The starting design is a 115-residue nanobody (VHH) that has no reliably modelled position on its target, an ester cyclase from Halobacteria. All structures and binding effects described here are computed, not measured.

Target sequence: MTDTTTRSDGAELAQRLIEEVWSKGQLEVIDEIVSEDYVDYFAGEPNVRGREGLKEYVTETRESFPDFGKDIEGLVVNGDSVALRFTATGTHEGEYGGIEPTGKEISFAGSIFFHIDDGEITATYESADMLGLMEQLDAV

Starting nanobody: QVQLQESGGGLVQAGGSLRLSCAASGSVFRNNVWTWYRQAPGKQREWVATMILRFMLQYASSVEGRFTLSRDNAKNTVYLQMNSLKPEDTAVYYCNLYKARTDYWGQGTQVTVSS

Here is the predicted structure of the unmutated complex.
């Protein structure tokens, strides 16, 4: 019995989440690639639950940064796990964390570890330079 | 529309502990700011602690090291663990949620610390 998921399936799922969902706001893709039981962990804490929770998270982020995008800087796959590094970019055009729009262009690095099961993303574990982001917004 | 409910206040001896809860009902956005304030009789409302988004925690110097913020996202609840309580911590404690230029306030919970 071989795993019916090819090595590129996990990488493709991760790439679609980054490029189509996060970078283009194509929320319907979440229904195709993300599990109903999905959980996002940010800096070790549960952040988002389920497909609808993820749609809300993407929407809220893109309300603050309408041109928000993540550029993949590297990606590795091992079995049902995918890990990638990214640079996030955007322009601060909406309220974020109590900070009124500044018009500033921001850039920060991060990483995401993905857990894949049955052809769907079931978990993401994110870490990102949020202190750097807040410093760019003059919030610290 | 968000409604906030504080709980966990009460009477406690100096040196004791209490945990305050602030539970939100309705739609709660992740891009928000949670703040605890307190107001003693005859005094101005003062800032106690703030949680920005989900990761930046700030405390007033008078409570730093004694009070700890935490949260339970599944319950839409923020907690203020108050240890080593002093009579000067006696106040009504208010929870505030700020999002999209709107402040949401709870009704407050009384904390009384006896000597």
């Amino acid at each position: 019995m071989t795993d019916t998921t090819t090595r590129s399936d996990g990488a493709e799922l991760a790439q679609r989440l980054i490029e189509e969902v996060w970078s283009k706001g194509q929320l319907e893709v979440i229904d195709e690639i993300v599990s109903e039981d999905y959980v996002d962990y940010f800096a070790g804490e549960p952040n988002v639950r389920g497909r609808e929770g993820l749609k809300e998270y993407v929407t809220e982020t893109r309300e603050s940064f309408p041109d928000f995008g993540k550029d993949i800087e590297g990606l590795v796959v091992n079995g049902d796990s995918v890990a990638l590094r990214f640079t996030a970019t955007g322009t601060h055009e909406g309220e974020y964390g109590g900070i009124e729009p500044t018009g500033k262009e921001i850039s920060f690095a991060g990483s995401i570890f993905f857990h894949i099961d049955d052809g769907e993303i079931t978990a993401t574990y994110e870490s990102a330079d949020m202190l750097g982001l807040m410093e760019q917004l003059d919030a610290v | 529309q968000v409604q906030l409910q504080e709980s966990g206040g009460g009477l406690v001896q100096a040196g004791g502990s209490l945990r305050l809860s602030c539970a939100a009902s309705g739609s709660v956005f992740r891009n928000n700011v949670w703040t605890w304030y307190r107001q003693a009789p005859g005094k101005q409302r003062e800032w106690v602690a703030t949680m920005i988004l989900r990761f930046m925690l700030q405390y007033a110097s008078s409570v730093e090291g004694r009070f700890t913020l935490s949260r339970d996202n599944a319950k839409n609840t923020v907690y203020l663990q108050m240890n080593s309580l002093k009579p000067e911590d006696t106040a009504v404690y208010y929870c505030n949620l700020y999002k999209a230029r709107t402040d949401y306030w709870g009704q407050g919970t009384q904390v009384t610390v006896s000597s």

Residues are numbered sequentially along each chain, not by an antibody scheme. Each variant is made from the running best, initially the starting design, and compared with it.

## Variant 1: R101G

Which way does R101G, in the binder's CDR3, shift affinity?

Prediction: Neither way; affinity is likely about the same. A long, positive side chain disappears, but neither version has a dependable pose to interpret. The starting design stays.

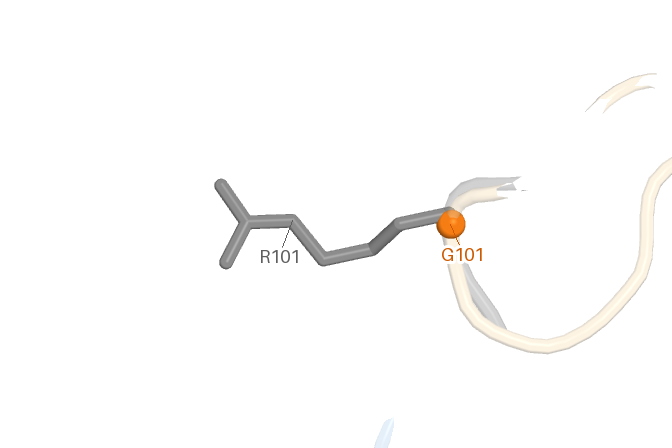
R101G, with the old binder overlaid on the new pose, the old residue gray and the new orange; target residues, blue in close-ups, are too distant to appear. In every panel, a dashed line is a polar contact in that particular model; a bond that most other predictions lack is treated as absent in the text.

## Variant 2: M56E

How does M56E, in CDR2, rate as a change to binding?

Prediction: Harmful, most likely. An acid replaces a hydrophobic side chain, but with both poses uncertain, contacts cannot explain the decline. The binder keeps M56.

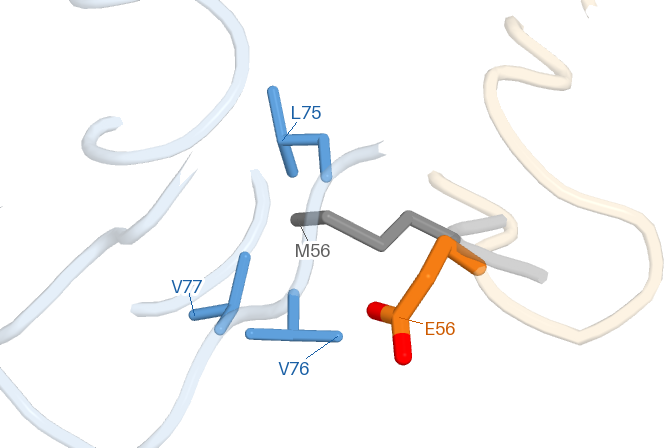
M56E near target L75, V76 and V77, with the old binder overlaid on the new pose.

## Variant 3: V33I

Is V33I, in CDR1, a good or bad idea for binding?

Prediction: A bad idea; binding is expected to drop. Isoleucine adds just one carbon, and the still unsettled pose offers no explanation. The substitution is dropped.

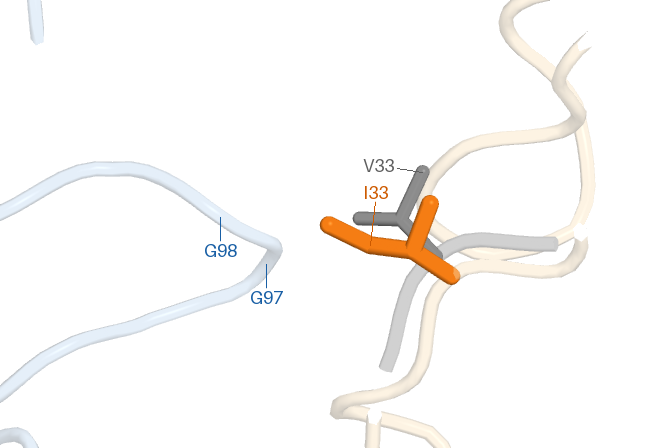
V33I beside target G97 and G98.

## Variant 4: R30F

Does R30F, in CDR1, strengthen or weaken the complex?

Prediction: It greatly strengthens the modelled complex. The binder now takes a defined pose, with its F30 nestled against target F42, N47, Y57 and M130 and hydrogen-bonding through its backbone to that same N47. This largely hydrophobic patch probably suits a nonpolar ring much better than charged arginine. This variant becomes the running best.

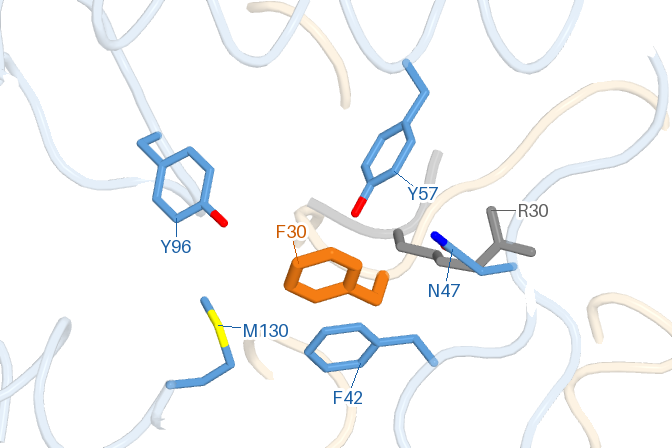
R30F among target F42, N47, Y57, Y96 and M130, with the old binder overlaid on the new pose.

## Variant 5: Y98R

Is it true that the Y98R variant, altered in CDR3, binds more poorly than the running best?

Prediction: No, it is expected to bind far more strongly. Tyrosine rests against target E95 and G98; arginine keeps the E95 contact and forms a salt bridge with target E100. Matching this acidic loop with a positive charge plausibly outweighs the contacts binder F29 loses with target N47 and G53. Y98R is carried forward.

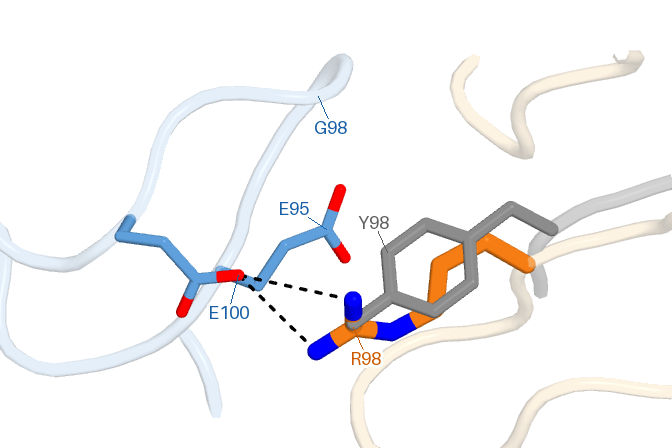
Y98R with target E95, G98 and E100.

## Variant 6: F29L

Does the F29L variant, altered in CDR1, bind more tightly than the running best?

Prediction: No; computed binding is far weaker. Phenylalanine spans target V48, E56, Y57 and E60, whereas leucine reaches only E60. Binder R98 also loses its packing and salt bridge. Together these losses probably outweigh a new contact between binder M56 and target M134. The binder keeps F29.

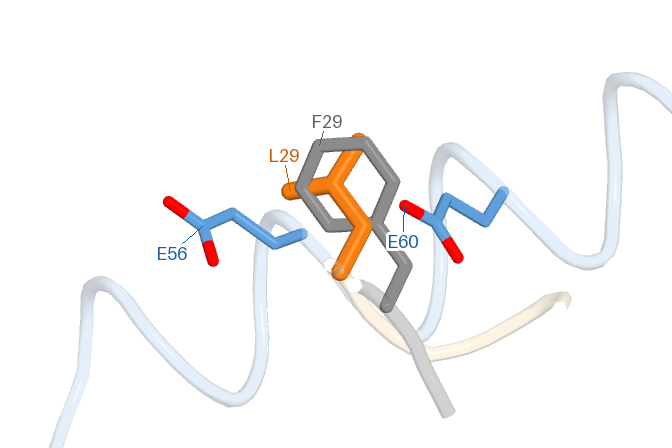
F29L with target E56 and E60, the old binder overlaid on the new pose.

## Variant 7: F29N

In which direction does F29N move affinity?

Prediction: Neither; affinity likely holds. Asparagine keeps contact with target Y57 and hydrogen-bonds to target E60. Binder N31 gains hydrogen bonds to target T61 and Y96, and binder L53 meets target M130. Binder R98 loses its contacts here too, but these gains, absent with leucine, may compensate. The running best stands.

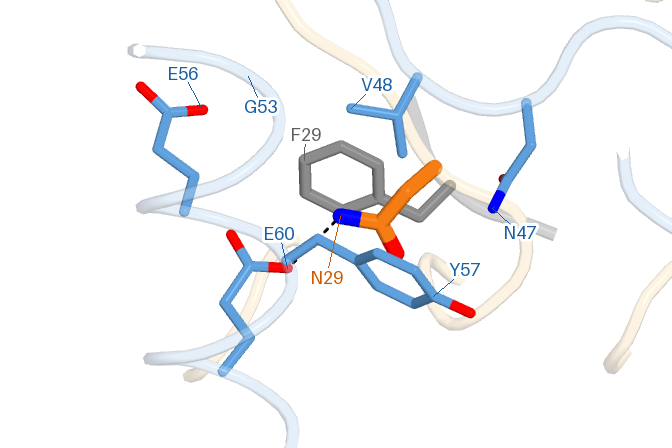
F29N among target N47, V48, G53, E56, Y57 and E60.

## Variant 8: I52H

How would you rate I52H, in CDR2, for binding?

Prediction: Neutral, most likely. Isoleucine lies against target G97; histidine hydrogen-bonds to that residue's backbone and leans on target G98. Binder S27 loses its hydrogen bond to target E56. The trade appears even, and the binder keeps I52.

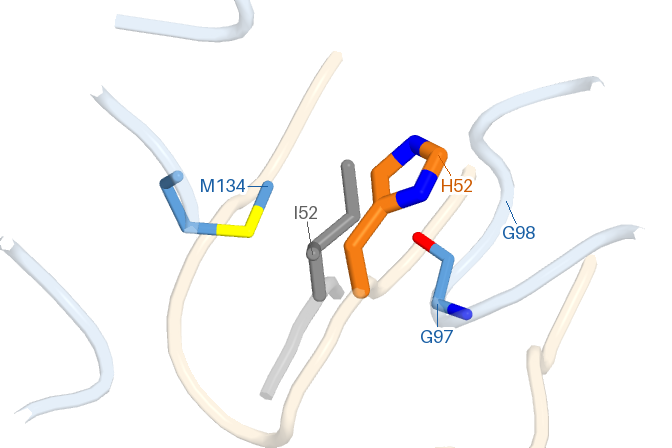
I52H with target G97, G98 and M134.

## Variant 9: F30I and R101G

Are F30I in CDR1 and R101G in CDR3 a good or bad pairing?

Prediction: A good one; computed affinity rises. Isoleucine keeps the packing on target F42 and N47 and the backbone hydrogen bond, but gives up target Y57 and M130. Binder R101 only grazes target E63, whereas glycine's backbone hydrogen-bonds to target E95.

Binder N31 and R54 gain hydrogen bonds to target G97 and N47 respectively, and binder L53 takes up target M130. Binder S27 loses its bond to target E56, and binder R98 its packing on target E95. Smaller side chains may let the loops settle differently. Neither substitution earns sole credit, since R101G was tried alone only before the binder had a defined pose. Both are carried forward.

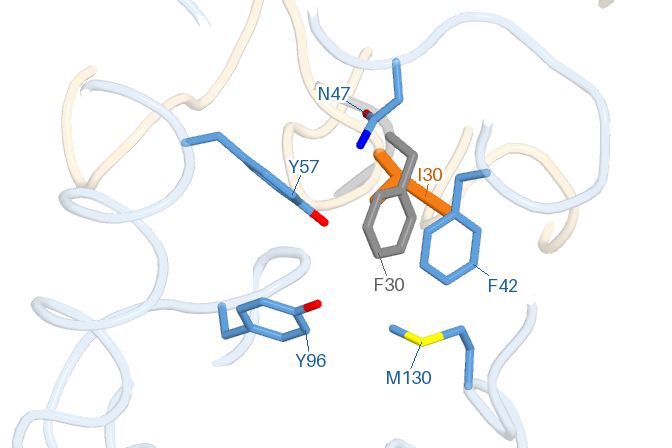
F30I among target F42, N47, Y57, Y96 and M130.

## Variant 10: L53F

Does L53F, in CDR2, make the complex stronger or weaker?

Prediction: Probably neither. Leucine already touches target M130 and M134, and phenylalanine adds target Y96. Other contacts form, but binder N32 loses its hydrogen bond to target E60. The flexible methionines seem to accept either hydrophobic shape. Leucine stays.

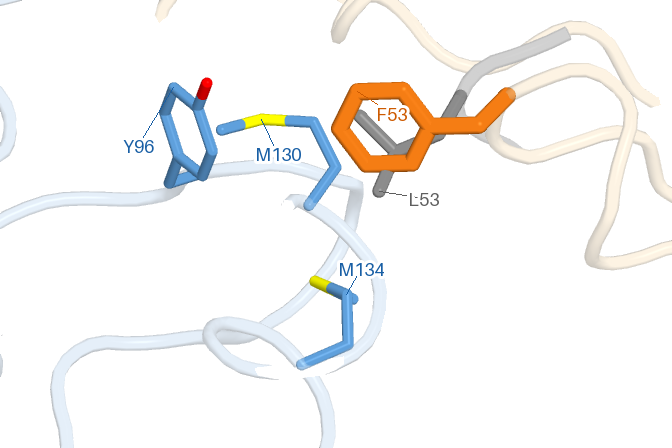
L53F with target Y96, M130 and M134.

## Variant 11: N32D

A colleague suspects that N32D, in CDR1, weakens binding. Do you agree?

Prediction: No, modelled binding is comparable. Asparagine hydrogen-bonds to target E60, while aspartate puts a like charge beside it. Binder N31 also loses its backbone bond to target G97. These unfavorable-looking changes do not explain the tie. N32D is not kept.

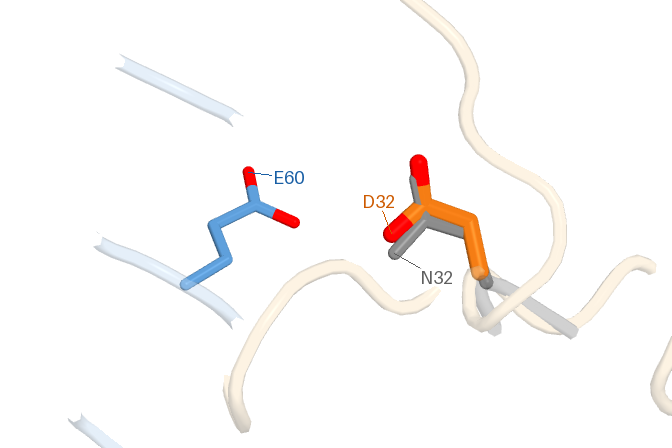
N32D beside target E60.

## Variant 12: F29G and I30M

With F29G and I30M together in CDR1, does the nanobody bind more tightly?

Prediction: No; binding is expected to be much weaker. Glycine only brushes target E56 and E60. The pose shifts, and methionine sits on target V48 and Y57 instead of F42 and N47, its backbone bonding to target E60. Binder N31 moves from target G97 to E60 and S64. Losing the ring may unseat the loop, but the two effects cannot be separated. Neither substitution is kept.

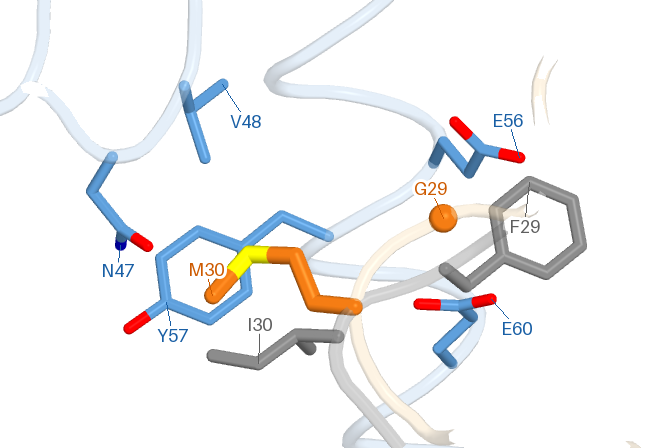
F29G and I30M with target N47, V48, E56, Y57 and E60, the old binder overlaid on the new pose.

## Variant 13: V33N

Does V33N, in CDR1, shift affinity upward or downward?

Prediction: Neither; affinity is likely unchanged. Both side chains touch target G97, and asparagine adds a hydrogen bond to its backbone. Binder I52 loses contact with the same glycine, perhaps cancelling the gain. Valine stays.

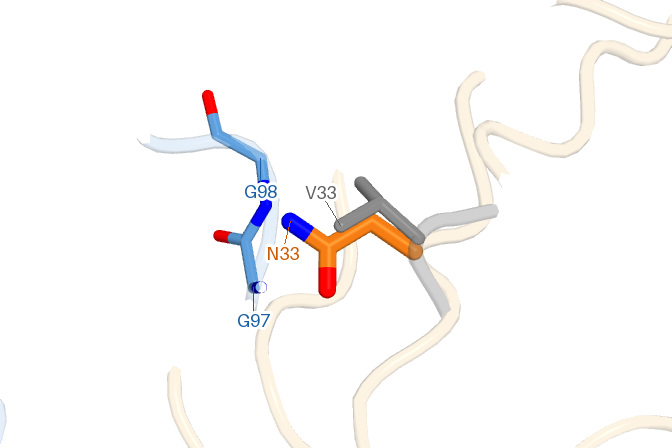
V33N beside target G97 and G98.

## Variant 14: K99Y

How does K99Y, in CDR3, rate for binding?

Prediction: Very harmful, most likely. Lysine forms salt bridges with target E56 and E60 and lies against the latter; tyrosine scarcely reaches E56. Binder N32 also loses its bond to target E60. This acidic helix face probably needs a positive partner, which a neutral ring cannot supply. The binder keeps K99.

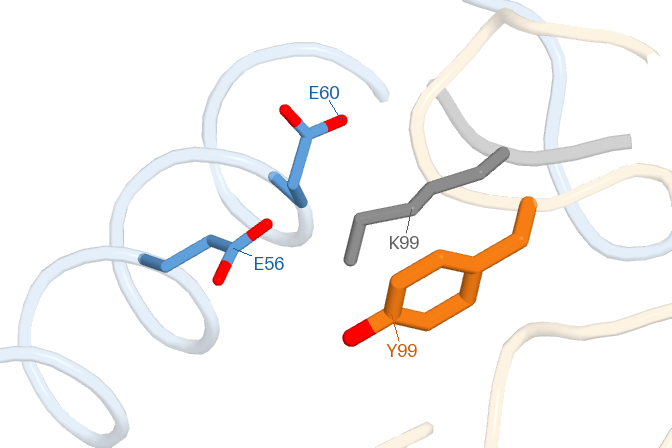
K99Y with target E56 and E60.

## Variant 15: R54N

Is R54N, in CDR2, good or bad for binding?

Prediction: Neither, really; computed binding holds steady. Arginine hydrogen-bonds to target N47 and the backbone of target P46, while asparagine merely skims target F42, A43 and E45. Binder R71 loses its salt bridge to target E45, and binder N73 gains contact with target P46. The lost bonds apparently contribute little overall. The running best stands.

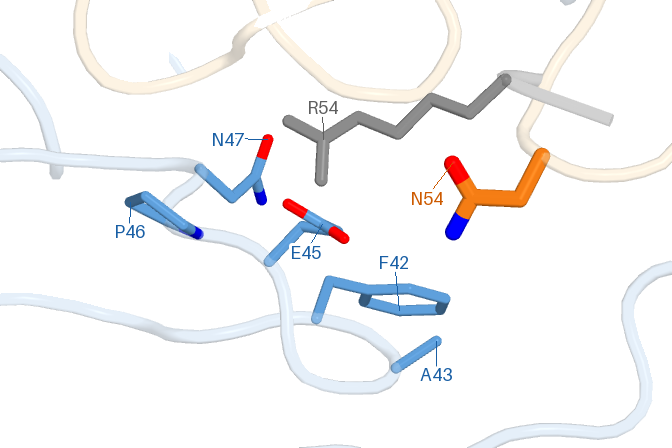
R54N with target F42, A43, E45, P46 and N47.

## Variant 16: N31D and R54G

Do N31D in CDR1 and R54G in CDR2 strengthen or weaken the complex?

Prediction: They likely do neither. Aspartate preserves asparagine's contact with target Y96 and its backbone bond to target G97. Glycine makes no lasting contact in arginine's place, and binder R71 and N73 lose their bonds to target E45. This again suggests that binder R54 is dispensable, although the substitutions could offset each other. Neither is kept.

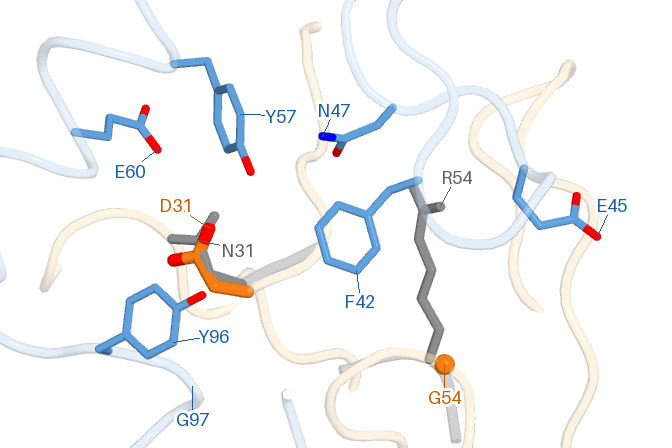
N31D and R54G with target F42, E45, N47, Y57, E60, Y96 and G97.

## Variant 17: V28I and V33E

Is it true that V28I with V33E, both in CDR1, gives poorer binding?

Prediction: No, expected binding is similar. Either residue at binder position 28 only grazes target N47. Glutamate rests on target G98 where valine meets G97, and binder F55 gains contact with target M130. These modest rearrangements seem to be tolerated. The running best is unchanged.

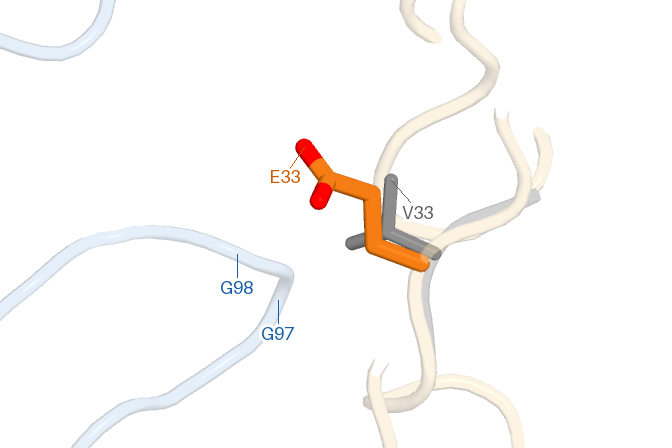
V33E beside target G97 and G98.

## Variant 18: S27Y

Does the S27Y variant, altered in CDR1, hold the target more tightly?

Prediction: No; modelled binding is weaker. Serine hardly meets target E56, while tyrosine covers target E52, G53 and E56 and hydrogen-bonds to the G53 backbone. However, binder I30 loses its packing on target N47, binder N31 its backbone-to-backbone bond with target G97, and binder N32 its bond to target E60. The bulky ring may gain contacts at its neighbors' expense. Serine stays.

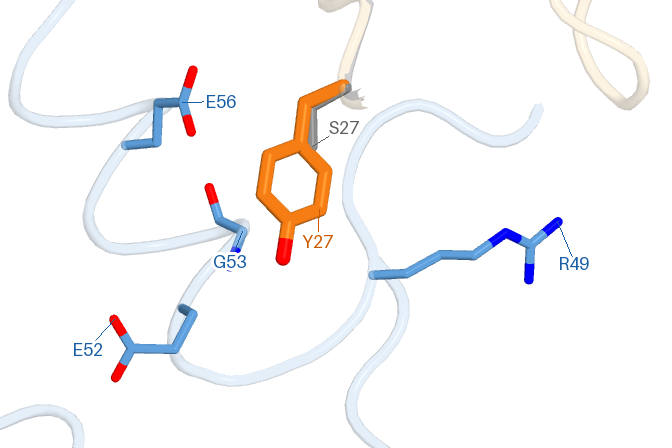
S27Y with target R49, E52, G53 and E56.

## The overall best design

Variant 9 is the overall best. It differs from the start by R30I, Y98R and R101G, has a confidently modelled interface and is predicted to bind far better.

Final nanobody: QVQLQESGGGLVQAGGSLRLSCAASGSVFINNVWTWYRQAPGKQREWVATMILRFMLQYASSVEGRFTLSRDNAKNTVYLQMNSLKPEDTAVYYCNLRKAGTDYWGQGTQVTVSS

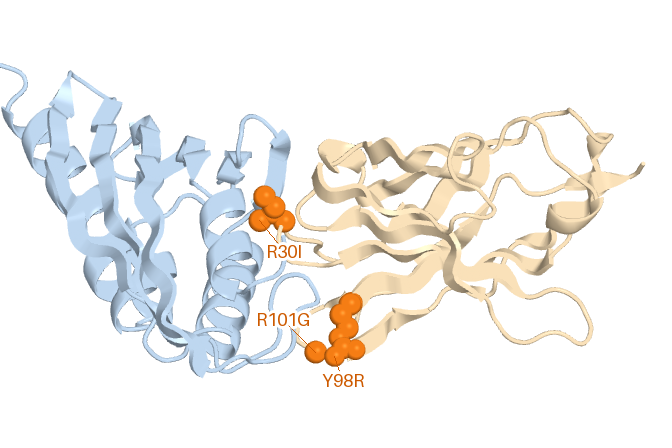
The whole final complex, with the target pale blue, the binder pale orange and side chains that differ from the start as orange spheres.

## What this target wants

The predictions favor a hydrophobic CDR1 anchor supported by well-placed positive charges in CDR3. Binder position 30 suits phenylalanine or isoleucine against target F42 and N47, and the best design pairs isoleucine there with glycine at 101. Binder F29 lies across target V48, E56, Y57 and E60, with hydrogen-bonding asparagine a comparable alternative. Binder R98 pairs with target E100, and binder K99 with target E56 and E60.

Binder positions 32, 52, 53 and 54 tolerate the replacements tried without a predicted gain, and position 33 accepts asparagine. The predictions argue against leucine at binder position 29, F29G combined with I30M, and tyrosine at 27, 98 or 99. M56E and V33I also fare worse, though only in a design with no settled pose. Above all, the predictions favor keeping CDR1 seated and the target's glutamates paired over simply adding contacts.